# Mutating a nanobody against a short chain dehydrogenase-like protein

The target is a short chain dehydrogenase-like domain-containing protein from Erythrobacteraceae, possibly just one domain of it: MGEARHVDWECQRDLPQGALNAHTFFVSQMLPIVREAIEDAACLSLTVALPPAGSDHDGWRKSLAGDLARTYAPKRVNIAGGEPGAALDRVLDYLKDAPGVTGHYVQAHD

The starting binder is a 120-residue nanobody: QVQLQESGGGLVQPGGSLRLSCAASGSISSINFMGWYRQTPGNQRELVATISRKGHADYADSLKGRFTISRENAENTVYLQMNSLKPEDTAIYYCKYQSFDASYSNYRYWGQGTQVTVSS

Backbone model:
């Protein structure tokens, strides 16, 4: 009832190809929605779950995780990447229950 | 528990318009998406549009400009205005509700679907 809440925010679609295009699209179209969720008073922790992407996306994903965590401290904000499935679920569960873990980009691996 | 009530589907001629609505009731979370997906036989459901409580919308690229999603928060109702309908828009349209603040996990609810048929 007055419990701390964790939110797994799952990206609802594939992102455009290419790191610049994906970064631009996410920031313009989806980030306002993510910020709405983080800004809710009931939200104390949030992980953004993004589709799998090559290492050329690591830079923007890591930087965004850090910026969100700094902006919304003491709320924890992290980003996970991976296909829906058991590996991603393990990453999401870890980030949900890891006190002090914030501002990270964690990729799911088989 | 969340219950979804869909309406507004039907038969329409090419170039016509329809307006779908979906009302959510029950244990409505303070953080949620609502929206529509559609499905044709033999295919998986595909995104049409979603909208947050503050009105931030996301659309499938191919539908942008023809379809508009909107939301009335006082009644937890989402609307899909579909203009310039084409035969390829024929599908079952499913309302989706997704909660972000229940029990540390995402909760997804689907309506029963409403048929949209675009036929000359």
């Amino acid at each position: 009832m007055g419990e701390a809440r964790h939110v797994d925010w799952e990206c609802q679609r594939d992102l455009p190809q290419g790191a610049l295009n994906a970064h631009t699209f996410f920031v313009s179209q989806m980030l306002p929605i993510v910020r709405e969720a983080i800004e809710d008073a009931a939200c104390l922790s949030l992980t953004v779950a993004l589709p799998p992407a090559g290492s050329d996306h690591d830079g923007w994903r890591k930087s965004l995780a850090g910026d969100l965590a700094r902006t919304y401290a003491p709320k924890r904000v992290n980003i996970a990447g991976g296909e829906p499935g058991a590996a991603l679920d393990r990453v999401l569960d870890y980030l949900k229950d890891a006190p002090g873990v914030t501002g990270h980009y964690v990729q799911a691996h088989d | 528990q969340v219950q979804l009530q869909e309406s507004g589907g039907g038969l329409v001629q090419p170039g016509g318009s329809l307006r779908l609505s979906c009302a959510a009731s029950g244990s409505i979370s303070s953080i949620n998406f609502m929206g529509w997906y559609r499905q044709t036989p033999g295919n998986q459901r595909e995104l049409v549009a979603t909208i947050s409580r503050k009105g931030h919308a996301d659309y499938a690229d191919s539908l942008k400009g023809r379809f508009t999603i909107s939301r009335e928060n006082a009644e937890n109702t989402v609307y899909l205005q579909m203009n310039s309908l084409k035969p390829e828009d024929t599908a079952i349209y499913y309302c989706k509700y997704q909660s972000f603040d229940a029990s540390y996990s995402n909760y997804r609810y689907w309506g029963q679907g409403t048929q949209v048929t675009v036929s000359s």

The site lies in the target's N-terminal region, taking in strand residues from Arg5 to Glu10, a loop carrying Gln12 and Arg13, a helical face from Gln29 to Glu39, and the loop beyond it. Numbering is sequential along each chain and follows no antibody scheme. Every structure and outcome here is a computed prediction, untested by experiment.

## F33H/Q98R/S103N

The starting nanobody has no reliable pose, so its Phe33 in CDR1 and Gln98 and Ser103 in CDR3 have no assignable partners. In this model, F33H/Q98R/S103N appears to leave it worse at binding the target. The mutant cannot be placed with confidence either, so there is no structural explanation, and the starting design stays the running best.

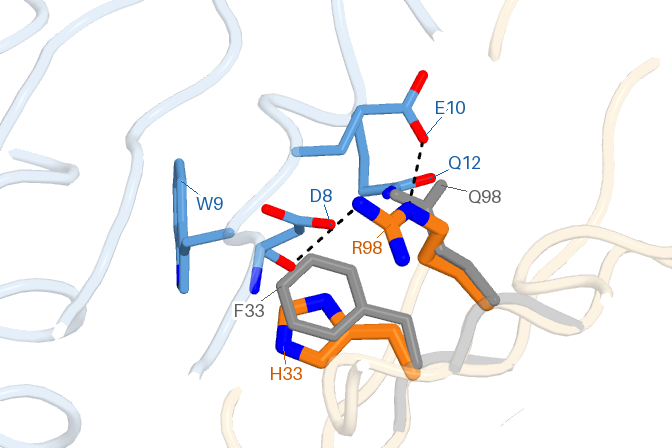
Q98R and F33H near target Asp8, Trp9, Glu10 and Gln12, with the old binder laid onto the new pose, old side chains gray, new ones orange and target residues blue. Only one of the repeated predictions is pictured each time, with dashes for its possible hydrogen bonds; a bond that most other predictions lack is treated as absent in the text.

## D58V

Binder Asp58 sits in CDR2, likewise without known partners. The D58V mutant's predicted binding far outperforms the running best, and the mutation is carried forward. A pose now emerges, with Val58 packed against target Arg13. Arginine has an aliphatic stem as well as a charged tip, and valine can probably lie against that stem without the cost of desolvating a carboxylate.

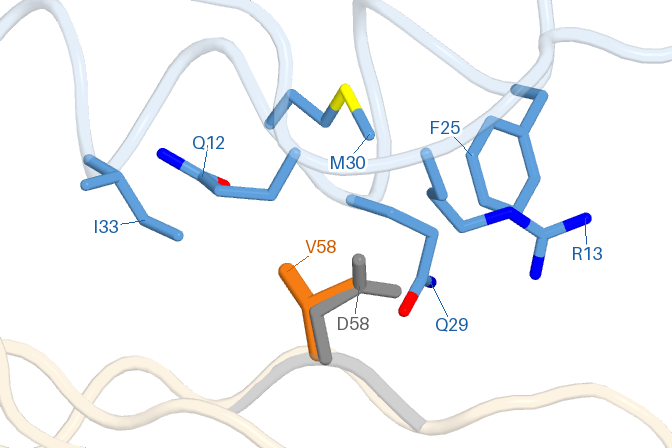
D58V with target Gln12, Arg13, Phe25, Gln29, Met30 and Ile33.

## Y59F

Next door in CDR2, Tyr59 hydrogen-bonds through its backbone to target Arg13. Y59F comes out as affinity-neutral in the prediction and is not kept. Phe59 makes the same bond, as one would expect of a main-chain interaction, so the hydroxyl seems dispensable.

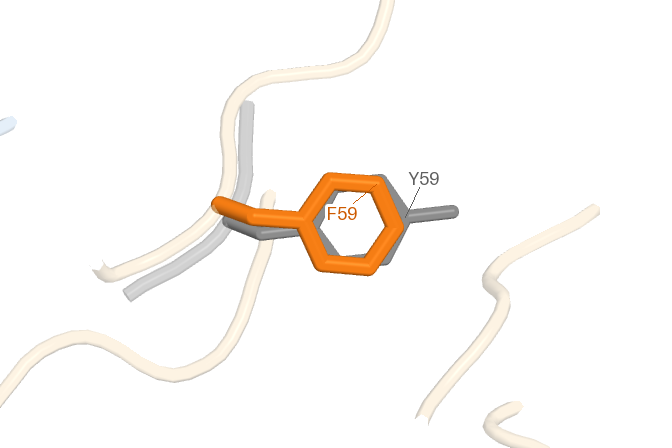
Y59F, with no target residue close enough to be drawn.

## F100W

In CDR3, Phe100 packs against Val7 and Trp9 of the target strand. Carrying F100W, the binder is expected to attach more firmly, and this becomes the running best. Trp100 keeps the same partners, while binder Thr50 gains a hydrogen bond to target Gln12. The larger ring may cover the hydrophobic patch more fully, or the benefit may come from a small adjustment of the whole pose.

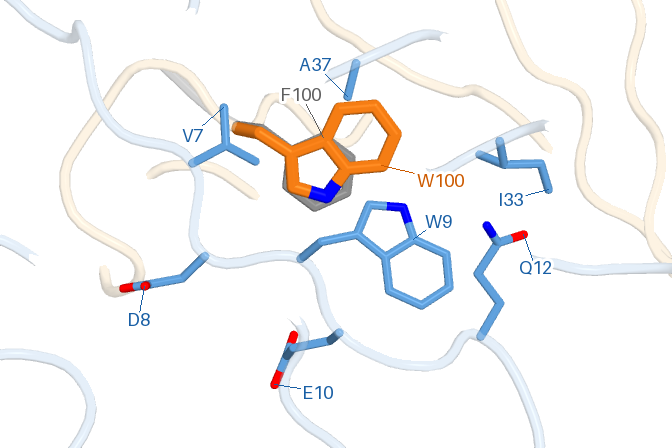
F100W with target Val7, Asp8, Trp9, Glu10, Gln12, Ile33 and Ala37.

## W100L/Y104R/S105G

Binder Trp100 rests on target Val7 and Trp9, whereas Tyr104 and Ser105, further along CDR3, have no steady partners. In silico, W100L/Y104R/S105G looks like a wash, and Trp100 stays. Leu100 holds on to Val7 but loses Trp9, and neither Arg104 nor Gly105 settles on the target. Perhaps leucine is hydrophobic enough, or perhaps the other mutations offset a loss; this mutant cannot tell us which.

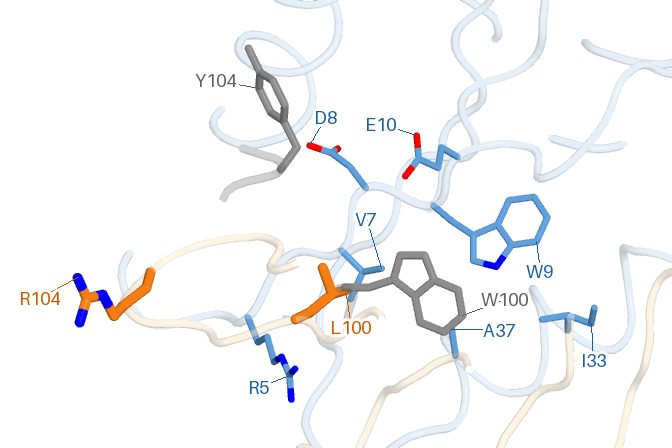
W100L and Y104R with target Arg5, Val7, Asp8, Trp9, Glu10, Ile33 and Ala37.

## S30F

Ser30 in CDR1 hydrogen-bonds to target Asp40, just past the helix. S30F gives a far worse predicted binder and is dropped. Phe30 packs on target Asp40 and Ala42, but the hydrogen bond is gone. A ring against a carboxylate is probably a poor trade for a hydroxyl that satisfied it.

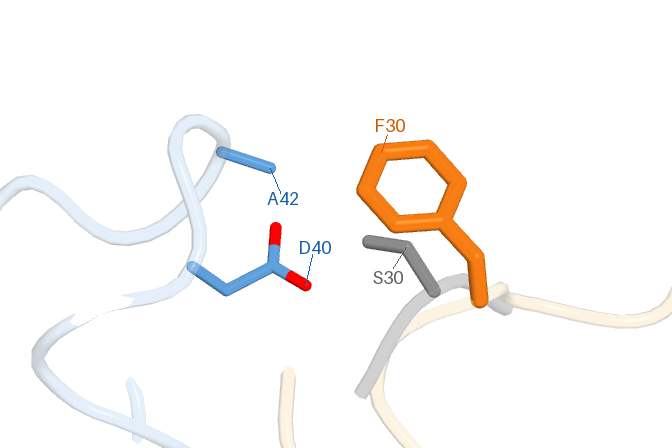
S30F with target Asp40 and Ala42.

## Y107T

Tyr107, late in CDR3, makes no consistent contact with the target. Y107T appears to leave the modelled binder no better or worse, and the running best stands. Thr107 finds no partner either, which suggests that binding depends little on this side chain.

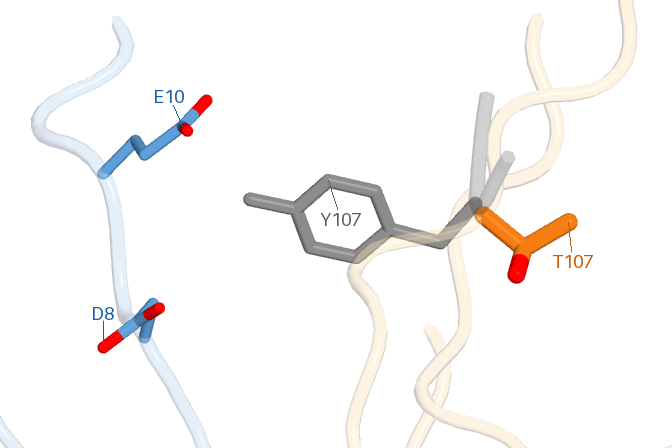
Y107T with target Asp8 and Glu10.

## F33I

Binder Phe33 in CDR1 packs against target Gln12. The F33I mutant outperforms the running best in predicted binding and takes its place. The new isoleucine only grazes the target's own Ile33, and the hydrogen bond from binder Thr50 to target Gln12 disappears. These contacts do not explain the gain, although a smaller side chain might let the surfaces settle together more easily.

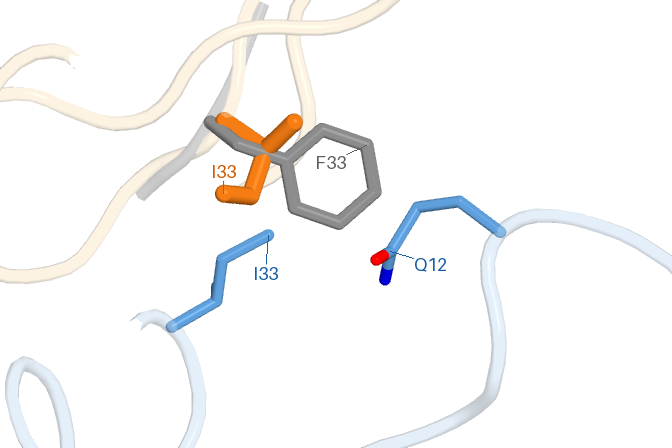
F33I with target Gln12 and Ile33.

## A57T

Ala57 in CDR2 just brushes target Gln29. The prediction classes A57T as affinity-reducing, so alanine stays. Thr57 touches Gln29 just as lightly, and binder Ile33 actually gains packing on target Gln12 and Ile33. Nothing there accounts for the loss; possibly a β-branched residue suits the local backbone less well.

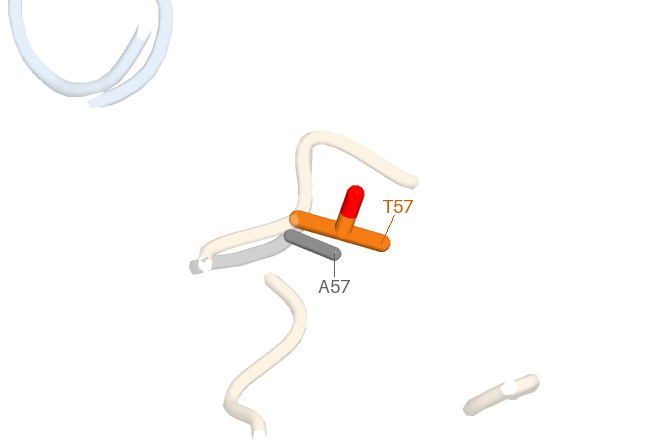
A57T, with no target residue near enough to appear.

## S30E/I31T/S52T

In CDR1, Ser30 hydrogen-bonds to target Asp40, and Ile31 packs on Ala37 and Asp40. In CDR2, Ser52 packs on target Ile33 and hydrogen-bonds to Glu36. With S30E/I31T/S52T, the binder is predicted to attach far less firmly, and the set is discarded. The mutant has no dependable pose. Glu30 could be repelled by target Asp40, Thr31 offers less hydrophobic surface, and Thr52 may crowd the helix, but their effects cannot be separated.

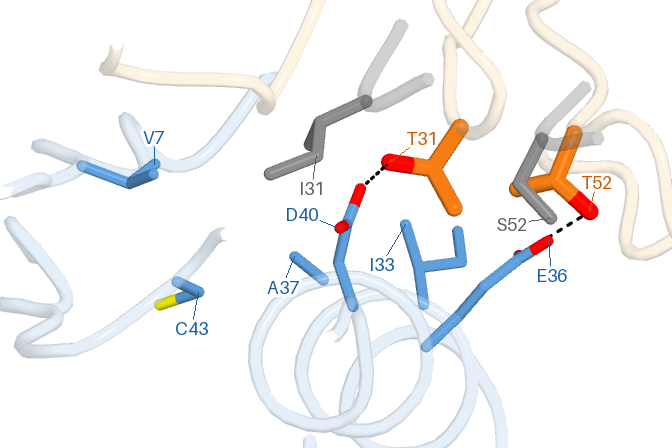
I31T and S52T with target Val7, Ile33, Glu36, Ala37, Asp40 and Cys43.

## S103D

Ser103 in CDR3 hydrogen-bonds to the backbone of target Ala4. Computationally, S103D looks like an even trade, and it is not adopted. Asp103 loses the bond and gains no steady replacement. That bond lies near the target's N-terminus, at the edge of the site, and is probably worth little.

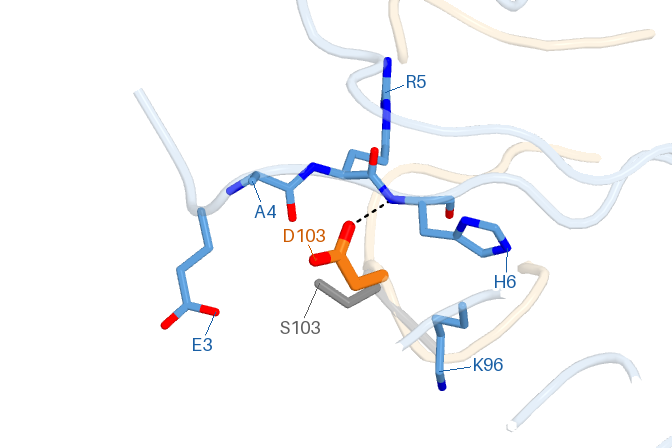
S103D with target Glu3, Ala4, Arg5, His6 and Lys96.

## I31A

Binder Ile31 lies against target Ala37 and Asp40 at the end of the helix. I31A makes for a worse binder in the model, so isoleucine is retained. Ala31 still reaches Asp40 but no longer Ala37, and binder Trp100 picks up packing on target Ile33 and Ala37. The tryptophan apparently cannot make up for the hydrophobic bulk removed.

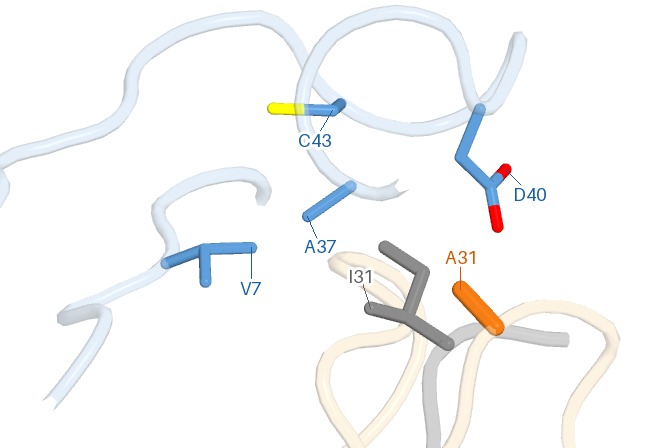
I31A with target Val7, Ala37, Asp40 and Cys43.

## S52Q

Binder Ser52 sits against target Ile33 while hydrogen-bonding to Glu36. In this model, S52Q appears to leave the nanobody far worse at binding, and it is rejected. The pose is no longer well defined. Glutamine can also donate hydrogen bonds, so size is the likelier problem: serine seems to fit a tight space against the helix, which would also be consistent with the earlier mutant containing Thr52.

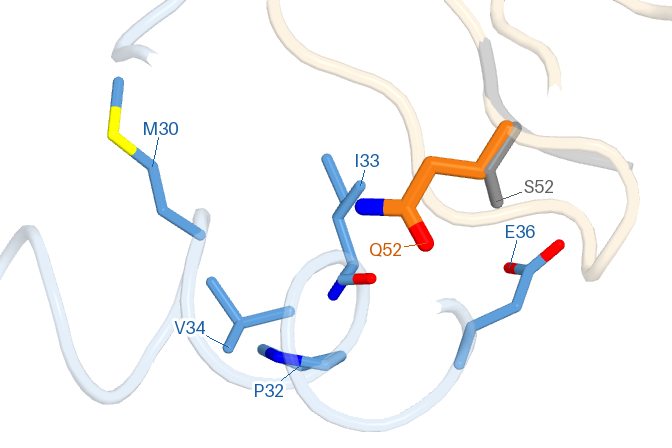
S52Q laid onto the earlier design's pose, with target Met30, Pro32, Ile33, Val34 and Glu36.

## S99A/A102S/S105G

Within CDR3, Ser99 and Ser105 have no steady partners, and Ala102 only skims target His6. Predicted binding of S99A/A102S/S105G surpasses the running best, and all three mutations are carried forward. Ser102 packs on target Arg5, while Ala99 and Gly105 make no lasting contact. Elsewhere, binder Trp100 adds packing on target Asp8, and binder Ile33 now packs properly on target Ile33. The loop may be seating better along the strand, but no single mutation can take the credit.

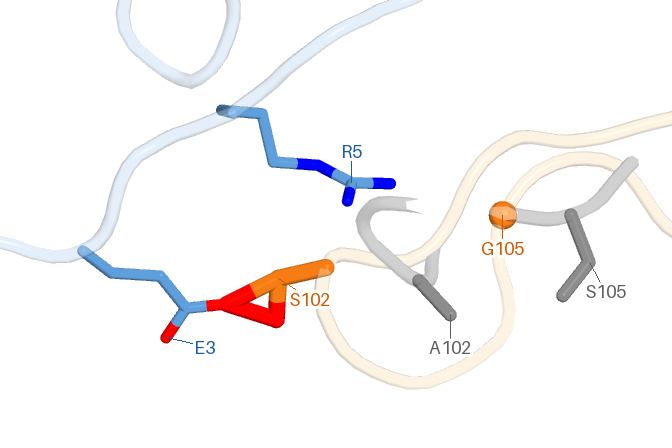
A102S and S105G with target Glu3 and Arg5.

## N106T

Asn106 in CDR3 hydrogen-bonds to the backbone of target Asp8. N106T is computed to be affinity-neutral, and asparagine stays. The shorter Thr106 loses the bond and only brushes Asp8. Binder Trp100 also engages this part of the strand, which may make the asparagine's bond redundant.

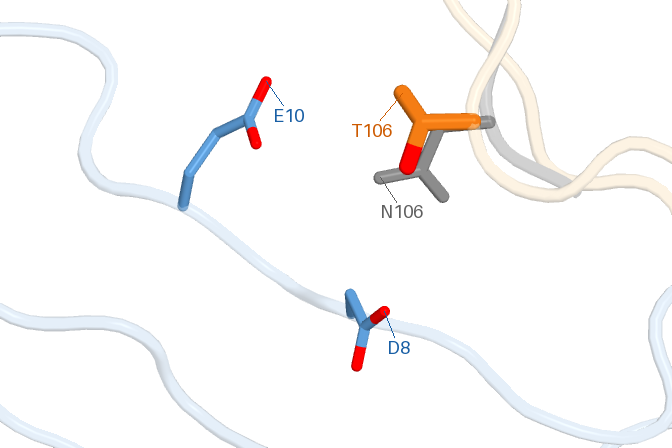
N106T with target Asp8 and Glu10.

## S103D in the altered CDR3

In the current running best, binder Ser103 no longer has a steady target contact. Carrying S103D, this nanobody is expected to attach about as firmly as before, and serine is kept. Asp103 has no partner either, so the position seems tolerant of a negative charge in both versions of the loop.

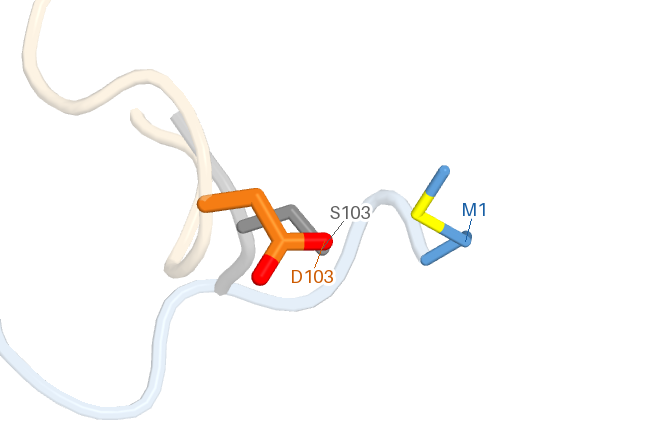
S103D with target Met1.

## The final design

The best design overall carries F33I/D58V/S99A/F100W/A102S/S105G: QVQLQESGGGLVQPGGSLRLSCAASGSISSINIMGWYRQTPGNQRELVATISRKGHAVYADSLKGRFTISRENAENTVYLQMNSLKPEDTAIYYCKYQAWDSSYGNYRYWGQGTQVTVSS

It has a confident modelled interface and is predicted to bind far better than the starting nanobody.

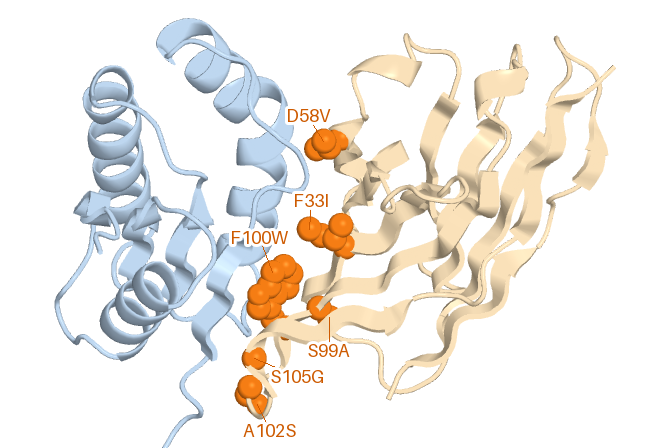
The whole final complex, with the target pale blue, the binder pale orange and side chains that differ from the start as orange spheres.

## What this target wants

Along the target helix and just beyond it, the predictions favor small hydrogen-bond donors facing the acids: binder Ser30 for Asp40 and Ser52 for Glu36. Beside them they favor aliphatic packing, with binder Ile31 on target Ala37 and isoleucine rather than phenylalanine at binder position 33, against target Ile33. Binder His56 also packs on target Pro32 and Ile33, and the backbones of Arg53 and Lys54 bond to target Glu36, though these three were never varied.

At target Arg13, the predictions favor valine over aspartate at binder position 58, where it also reaches target Met30. Binder Leu47 packs on the same arginine, Asp61 forms a salt bridge with it, and position 59 contributes its backbone, with either tyrosine or phenylalanine.

On the strand, they favor a hydrophobic residue at binder position 100, with tryptophan ahead of phenylalanine, covering target Val7, Asp8 and Trp9. The combination of Ala99, Ser102 and Gly105 is favored in the surrounding loop, and binder Arg108, also never varied, pairs with target Glu10. Binder positions 103, 106 and 107 tolerate the substitutions tried.

The predictions argue most strongly against an aromatic ring at binder position 30 and a longer side chain at 52, and also against trimming Ile31 to alanine or replacing Ala57 with threonine.